The target was a cupin domain-containing protein from Prochlorococcus, possibly one domain of a longer chain. Its site spanned several strands, their adjoining loops and a short helical stretch, mixing leucines with polar and charged residues. The binder was an antibody Fv.

Target sequence: MQSTKQWDGNFLPHYPTSNAEITVLRITIPAGVNLPLHTHPVISAGVILQGTLQLTLQDGTTRLFNQGAALIETVNTVHTGKSLGPKDTVVLVFCAGSKHLPTTVQVKTQAL

Starting heavy and light chains: VH: QITLKESGPTLVKPTQTLTLTCTVSGFSLTLYHVHWIRQPPGKALEWLGVIMMLGKKKYNAAFMSRLTITKDNSKNQVVLTMNNMDPVDTATYYCARSSLPSMALDYWGQGTLVTVSS VL: DIQMTQSPSSLSASVGDRVTITCKASQDVYQLLAWYQQKPGKAPKLLIYDATKLQTGVPDRFSGSGYGTDFTFTISSLQPEDIATYFCQQGHEFPTTFGQGTKLEIK

Structure prediction before any mutation:
Amino acid sequence: MQSTKQWDGNFLPHYPTSNAEITVLRITIPAGVNLPLHTHPVISAGVILQGTLQLTLQDGTTRLFNQGAALIETVNTVHTGKSLGPKDTVVLVFCAGSKHLPTTVQVKTQAL
Amino acid sequence: QITLKESGPTLVKPTQTLTLTCTVSGFSLTLYHVHWIRQPPGKALEWLGVIMMLGKKKYNAAFMSRLTITKDNSKNQVVLTMNNMDPVDTATYYCARSSLPSMALDYWGQGTLVTVSS
Amino acid sequence: DIQMTQSPSSLSASVGDRVTITCKASQDVYQLLAWYQQKPGKAPKLLIYDATKLQTGVPDRFSGSGYGTDFTFTISSLQPEDIATYFCQQGHEFPTTFGQGTKLEIK
């Protein structure tokens, strides 16, 4: 996969200009689990190693990613996800960020 | 005490416009989606549409040309407008809520029967 | 649109019986399926969401199973208050769609 667009169709922001930090994560989401509303302050891309991941924006926009699919995550956009069994979802994620920025920030429902 | 309640006319003549109001309590319209569903007497439920927490709308294509859903978050009201009513539109109309990412409808209003006849 | 086909359309059973209702989707809906109970003159009540998860306050004699296109709703031991029509609903894509319903009677 090669793209300048995030899975929601919007363009990626610029890369960080200083204090670069790469994070690599293997994330396991148990089957049937809903992720909390969250954002990513860093650019990230991933591959579904197992299972199926549903991602949903606050406006209801939804995409599905099956095993073997690659995706480019949204940056600073509130979204949620769901692991669509029957297997747990396993995602390998590469984050291109900066020191002092977290890879994921949860959004409290009261803040919306 | 989460509640939804439909209100509006119970009798409408053919070709007239139906306007129903769903008044909600115990939750914020900025945090939940509100759907409209109808049930003709003795028949299955039919989904009409949804207004989502951020105001985006989705309509069933079968009704899209004559259907409008709006809301006022501060008044806790969701409004259904359906133009050009016909006797086949006679049904009980419900509002119900769901939350991201689910479309399961965990709370329903009691429903209001709307009869379309001369 | 995803069609939801319920079977049977009606059934009659005795108190204490195990009751099984099936729902088939015309396309994969994963586990995004809900079951509702509707008593005469009342709004539907959510019983099961995500195919298998029991809604808060719902008795555990109600259960659901299935994934993809074939789903089953079960009442393990039928009670007199379970007289109702039961509906499935797919929540995978718009328009969300419902089964035609299964009318359950006590004989």

Every structure and outcome here was computed, and none was measured. Numbering runs sequentially along each chain rather than following an antibody scheme.

At the start, heavy CDR-H2 lay against target Gln58 to Thr61, while CDR-H3 reached Asn34, Gln58, Thr80 and Lys82. The light chain gathered around target Leu84 and formed a salt bridge with Lys82.

## Design 1: heavy 52 and light 31

Changing heavy methionine 52 to leucine and light glutamine 31 to tyrosine gave a large predicted loss against the starting design. Heavy Met52 had rested on target Gly60, while light Gln31 had touched Leu84 and hydrogen-bonded to the Ser83 backbone. The variant could not be placed reliably on the target, and neither substitution could be blamed alone.

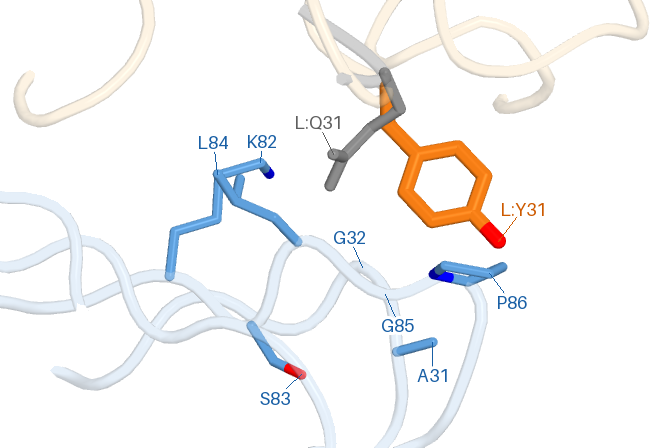
Light glutamine 31 to tyrosine near target Ser83 and Leu84, with the old side chain gray, the new one orange and target residues blue. These views use one predicted model apiece and draw its polar contacts as dashes; the text goes by what most predictions agree on, which may be fewer bonds.

## Design 2: heavy 52

With heavy methionine 52 changed to asparagine, the antibody was predicted to bind far more weakly. No dependable model of the complex emerged. Glycine leaves its backbone exposed, and a short polar amide probably covered target Gly60 less well than methionine had.

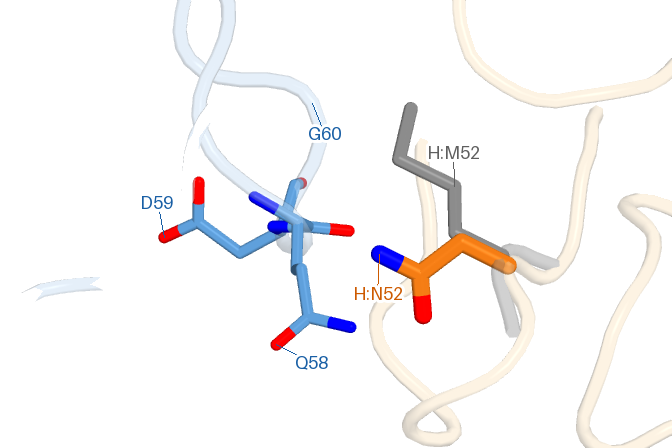
Heavy methionine 52 to asparagine, overlaid on the earlier pose near target Asp59 and Gly60.

## Design 3: heavy 52

The substitution of heavy methionine 52 to phenylalanine brought a predicted gain, making this the best design so far. The ring kept the contact with target Gly60 and also reached Asp59. A broad, flat face plausibly suited this exposed backbone better than a flexible chain.

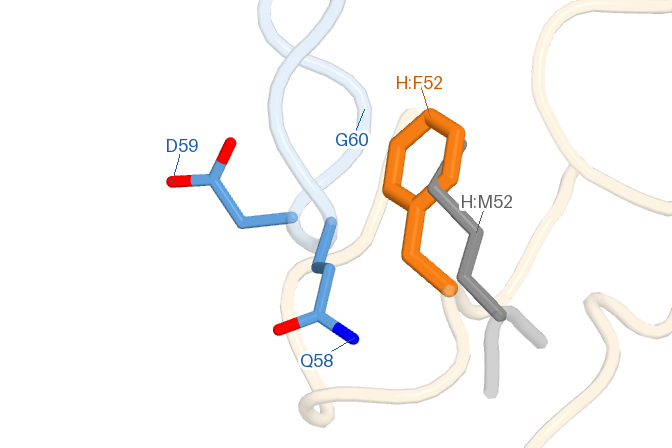
Heavy methionine 52 to phenylalanine beside target Gln58, Asp59 and Gly60.

## Design 4: light 31

With heavy Phe52 carried forward, changing light glutamine 31 to lysine was predicted to destabilize the complex greatly. The new contacts were uncertain. Glutamine had bonded to the target Ser83 backbone beside Leu84, and a positive charge may have been unwelcome so near that leucine and target Lys82.

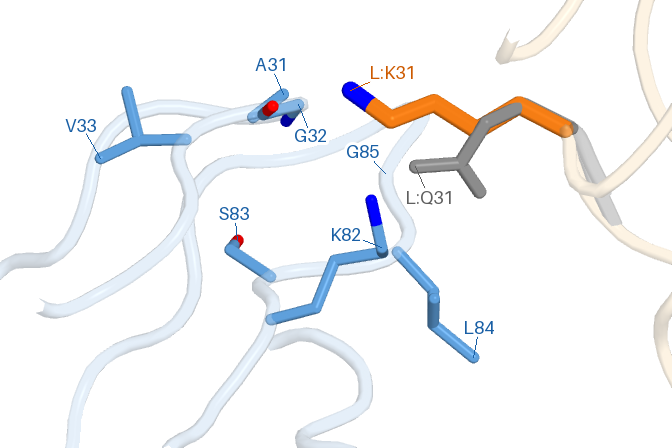
Light glutamine 31 to lysine, overlaid on the earlier pose near target Lys82, Ser83 and Leu84.

## Design 5: heavy 52

Changing heavy phenylalanine 52 to alanine produced a large predicted loss. No trustworthy arrangement was found, but a lone methyl group presumably could not replace the ring over target Asp59 and Gly60.

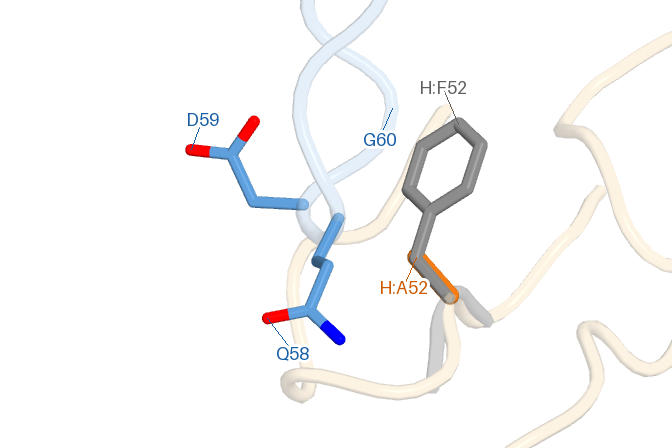
Heavy phenylalanine 52 to alanine, overlaid on the earlier pose near target Asp59 and Gly60.

## Design 6: heavy 52 and light 50

This design changed heavy phenylalanine 52 to aspartate and light aspartate 50 to tyrosine, and was predicted to bind much more weakly. Its placement was unresolved. The first substitution put an acid where the ring had met target Asp59, and the second removed the salt-bridge partner of target Lys82. Either could have been responsible.

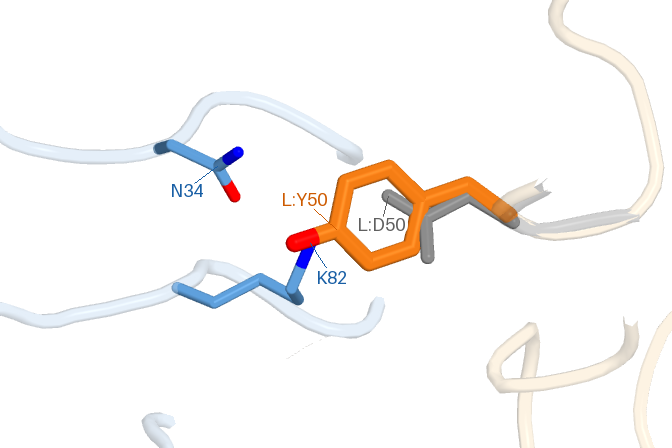
Light aspartate 50 to tyrosine, overlaid on the earlier pose near target Asn34 and Lys82.

## Design 7: light 30

Light tyrosine 30 to leucine gave a large predicted loss. Tyrosine had spanned target Thr52, Leu64 and Leu84, whereas the variant had no reliable bound position. Since leucine is also hydrophobic, the ring's reach and shape probably mattered.

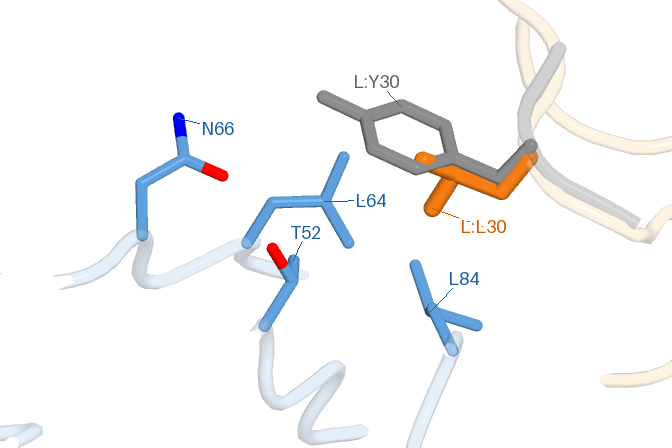
Light tyrosine 30 to leucine, overlaid on the earlier pose near target Thr52, Leu64 and Leu84.

## Design 8: light 31

Light glutamine 31 to isoleucine gave a large predicted gain and was carried forward. Isoleucine stayed against target Leu84 but gave up the hydrogen bond to the Ser83 backbone, and light Tyr67 lost its bond to the Leu84 backbone. Nonpolar packing against the leucine apparently outweighed both. Light Lys53 also no longer lay close to target Lys82, which may have eased repulsion.

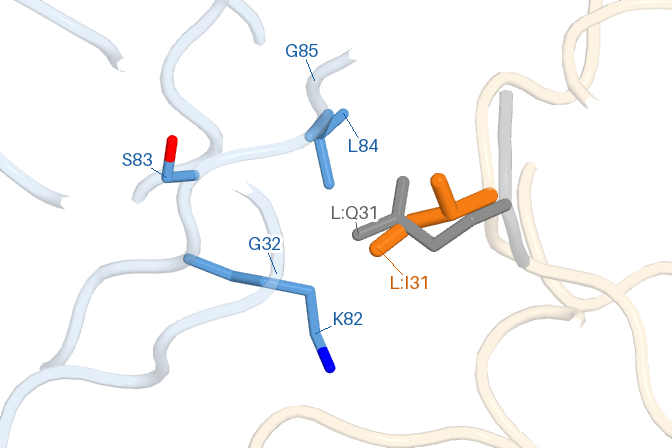
Light glutamine 31 to isoleucine beside target Lys82, Ser83 and Leu84.

## Design 9: heavy 28 and 56

Changing heavy serine 28 to leucine and heavy lysine 56 to arginine left predicted binding about the same, and neither was kept. Leu28 reached target Leu112, where serine had made no lasting contact, but heavy Tyr32 lost its hold on that residue. Arg56 still lay against target Asp59, bonding to its backbone in place of lysine's bond to Thr61. Light Lys53 gained packing against target Gly32. These exchanges may have cancelled out.

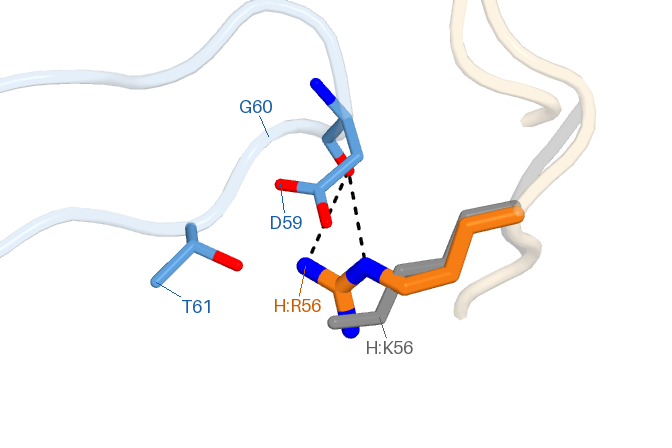
Heavy lysine 56 to arginine beside target Asp59, Gly60 and Thr61.

## Design 10: heavy 97 and 100

Together, heavy arginine 97 to lysine and heavy leucine 100 to isoleucine were predicted to stabilize the complex, and both joined the best design so far. Ile100 kept target Thr56, Gln58 and Thr80 while trading Leu57 for Leu37, and heavy Pro101 gained contact with Thr56. Lys97 lacked arginine's glancing contact with target Leu112, from which heavy Tyr32 also withdrew. Isoleucine's branching may have fitted the surface better, but neither substitution was tested alone.

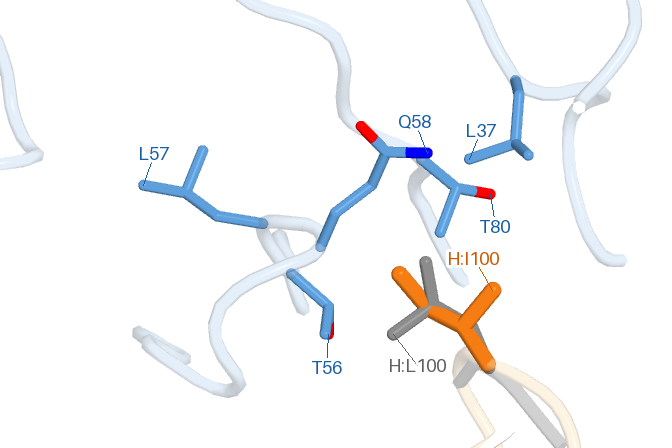
Heavy leucine 100 to isoleucine among target Leu37, Thr56, Leu57, Gln58 and Thr80.

## Design 11: heavy 52

With heavy phenylalanine 52 changed to methionine, the antibody was predicted to bind more weakly than the best design so far. Methionine touched target Gly60 but missed Asp59. This mirrored design 3, suggesting that the ring's advantage survived the substitutions made elsewhere.

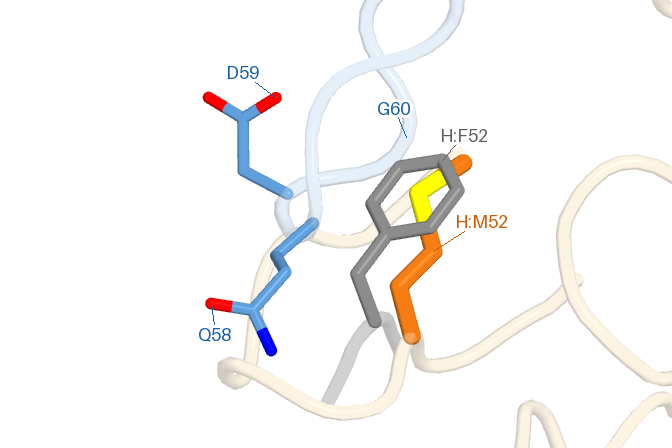
Heavy phenylalanine 52 to methionine beside target Asp59 and Gly60.

## Design 12: heavy 52

Heavy phenylalanine 52 to arginine was predicted to destabilize the complex severely. Although arginine could in principle pair with target Asp59, no convincing bound structure resulted. The surface at Asp59 and Gly60 seemed to need nonpolar cover from this position more than an opposite charge.

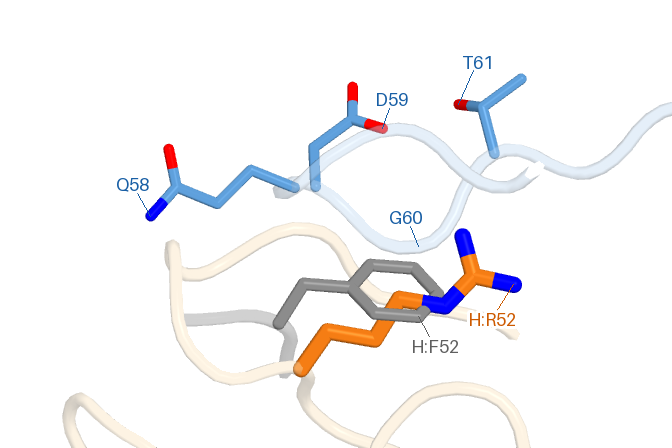
Heavy phenylalanine 52 to arginine near target Asp59, Gly60 and Thr61.

## Design 13: heavy 30 and light 32

Pairing heavy threonine 30 to histidine with light leucine 32 to lysine led to a large predicted loss, with the new contacts undefined. Heavy Thr30 had made no consistent contact, whereas light Leu32 had lain against target Lys82 and Leu84. A positive charge there was the likelier cause, though the pairing left this unproven.

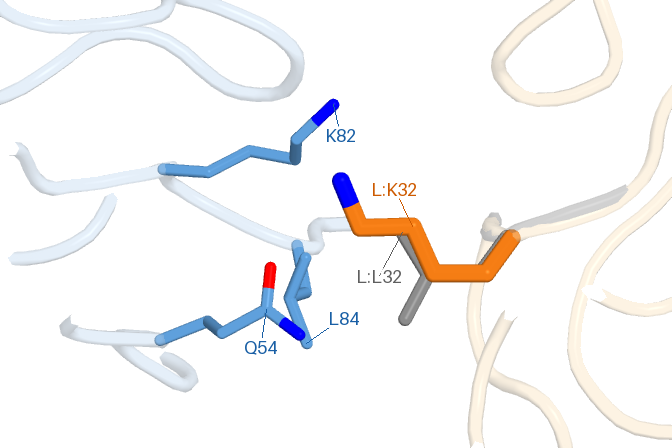
Light leucine 32 to lysine, overlaid on the earlier pose near target Lys82 and Leu84.

## Design 14: heavy 101

With heavy proline 101 changed to phenylalanine, the antibody was predicted to bind more tightly and became the best design so far. Proline had touched target Asn34, Thr56 and Thr80. Phenylalanine gave up Thr56 but added Leu37 and Leu112, and its backbone hydrogen-bonded to target Lys82. Heavy Tyr32 regained target Leu112 and bonded to its backbone, while heavy Ile100 reached Leu57. The gain plausibly reflected both wider hydrophobic contact and the resettling of neighbors.

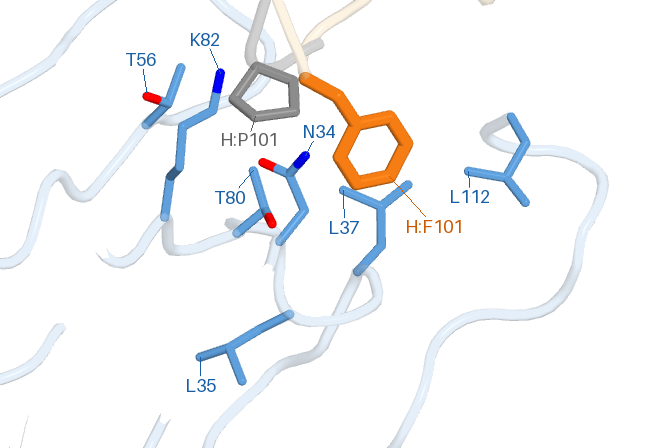
Heavy proline 101 to phenylalanine among target Asn34, Leu37, Thr80, Lys82 and Leu112.

## Design 15: light 30

Changing light tyrosine 30 to isoleucine brought a predicted loss. Isoleucine kept target Leu84 but not Thr52 or Leu64. Light Leu32 also parted from target Lys82, and light Tyr67 lost its bond to the Gly85 backbone. As with leucine, a smaller aliphatic side chain seemed unable to span this patch.

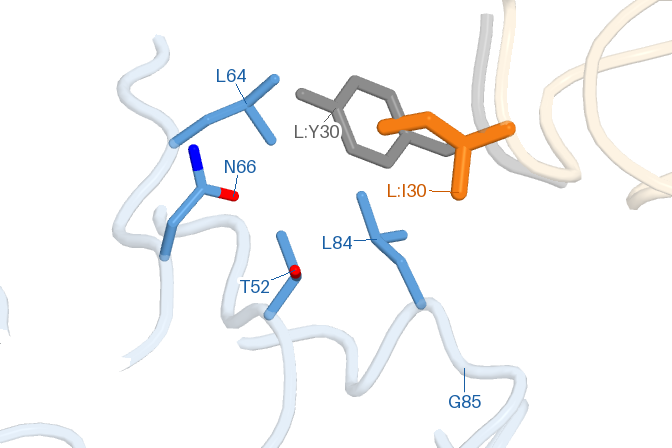
Light tyrosine 30 to isoleucine near target Thr52, Leu64 and Leu84.

## Design 16: light 91

Light glycine 91 to valine made little predicted difference and was not retained. Neither residue engaged the target steadily, which probably explained the tolerance. Light Leu32 lost contact with target Lys82 at no evident cost.

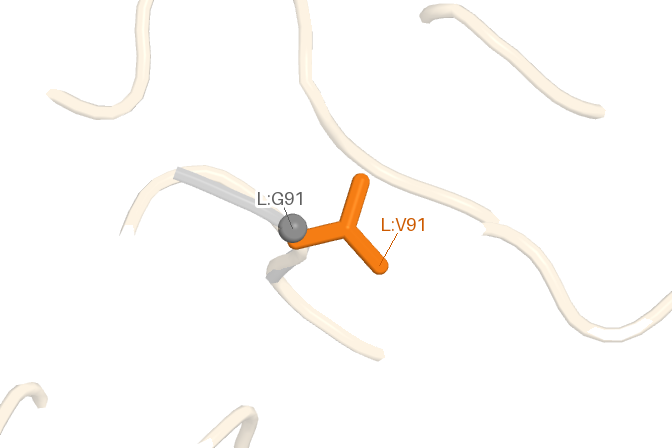
Light glycine 91 to valine, with no target residue near enough to be drawn.

## Design 17: heavy 31

After heavy leucine 31 was changed to glutamate, predicted binding was essentially unchanged, so leucine stayed. Both side chains leaned on target Gln110. Heavy Tyr32 lost its packing and hydrogen bond with target Leu112, suggesting that this part of the site was forgiving.

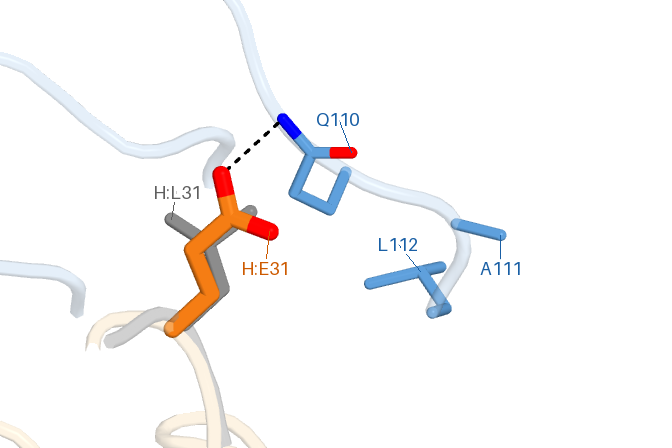
Heavy leucine 31 to glutamate beside target Gln110, Ala111 and Leu112.

## The final design and what the predictions favored

Design 14 was the best overall and was predicted to bind far more tightly than the start, with a confidently modelled interface. It carried heavy Phe52, Lys97, Ile100 and Phe101, together with light Ile31.

Final heavy and light chains: VH: QITLKESGPTLVKPTQTLTLTCTVSGFSLTLYHVHWIRQPPGKALEWLGVIFMLGKKKYNAAFMSRLTITKDNSKNQVVLTMNNMDPVDTATYYCAKSSIFSMALDYWGQGTLVTVSS VL: DIQMTQSPSSLSASVGDRVTITCKASQDVYILLAWYQQKPGKAPKLLIYDATKLQTGVPDRFSGSGYGTDFTFTISSLQPEDIATYFCQQGHEFPTTFGQGTKLEIK

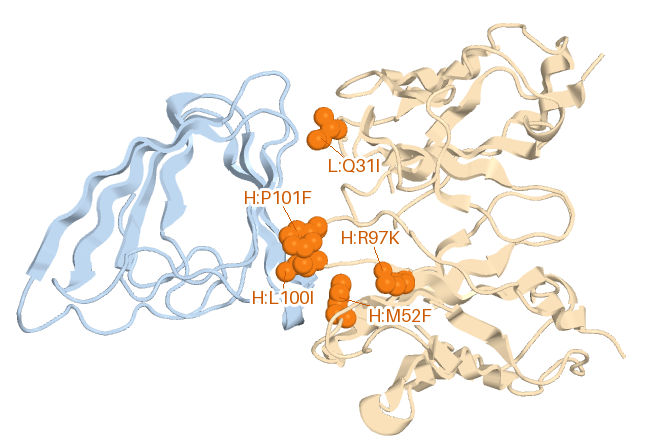
The final complex, with the target pale blue, the antibody pale orange and side chains that differ from the start as orange spheres.

On the heavy chain, the predictions favored a flat aromatic ring at 52, over target Asp59 and Gly60, and another at 101, reaching Leu37 and Leu112. A branched hydrophobic residue at 100 covered target Thr56 to Gln58 and Thr80, although isoleucine's predicted benefit was seen only alongside heavy Lys97.

On the light chain, they favored surrounding target Leu84 with nonpolar surface: tyrosine at 30, isoleucine at 31 and probably leucine at 32. Light Asp50 paired with target Lys82 and light Tyr67 covered Gly85 and Pro86, though neither was tested alone.

The predictions argued against small, polar or charged residues at heavy 52, aliphatic replacements at light 30, and lysine at light 31 and probably 32, near target Lys82. The substitutions tried at heavy 28, 31 and 56 and at light 91 offered no predicted advantage.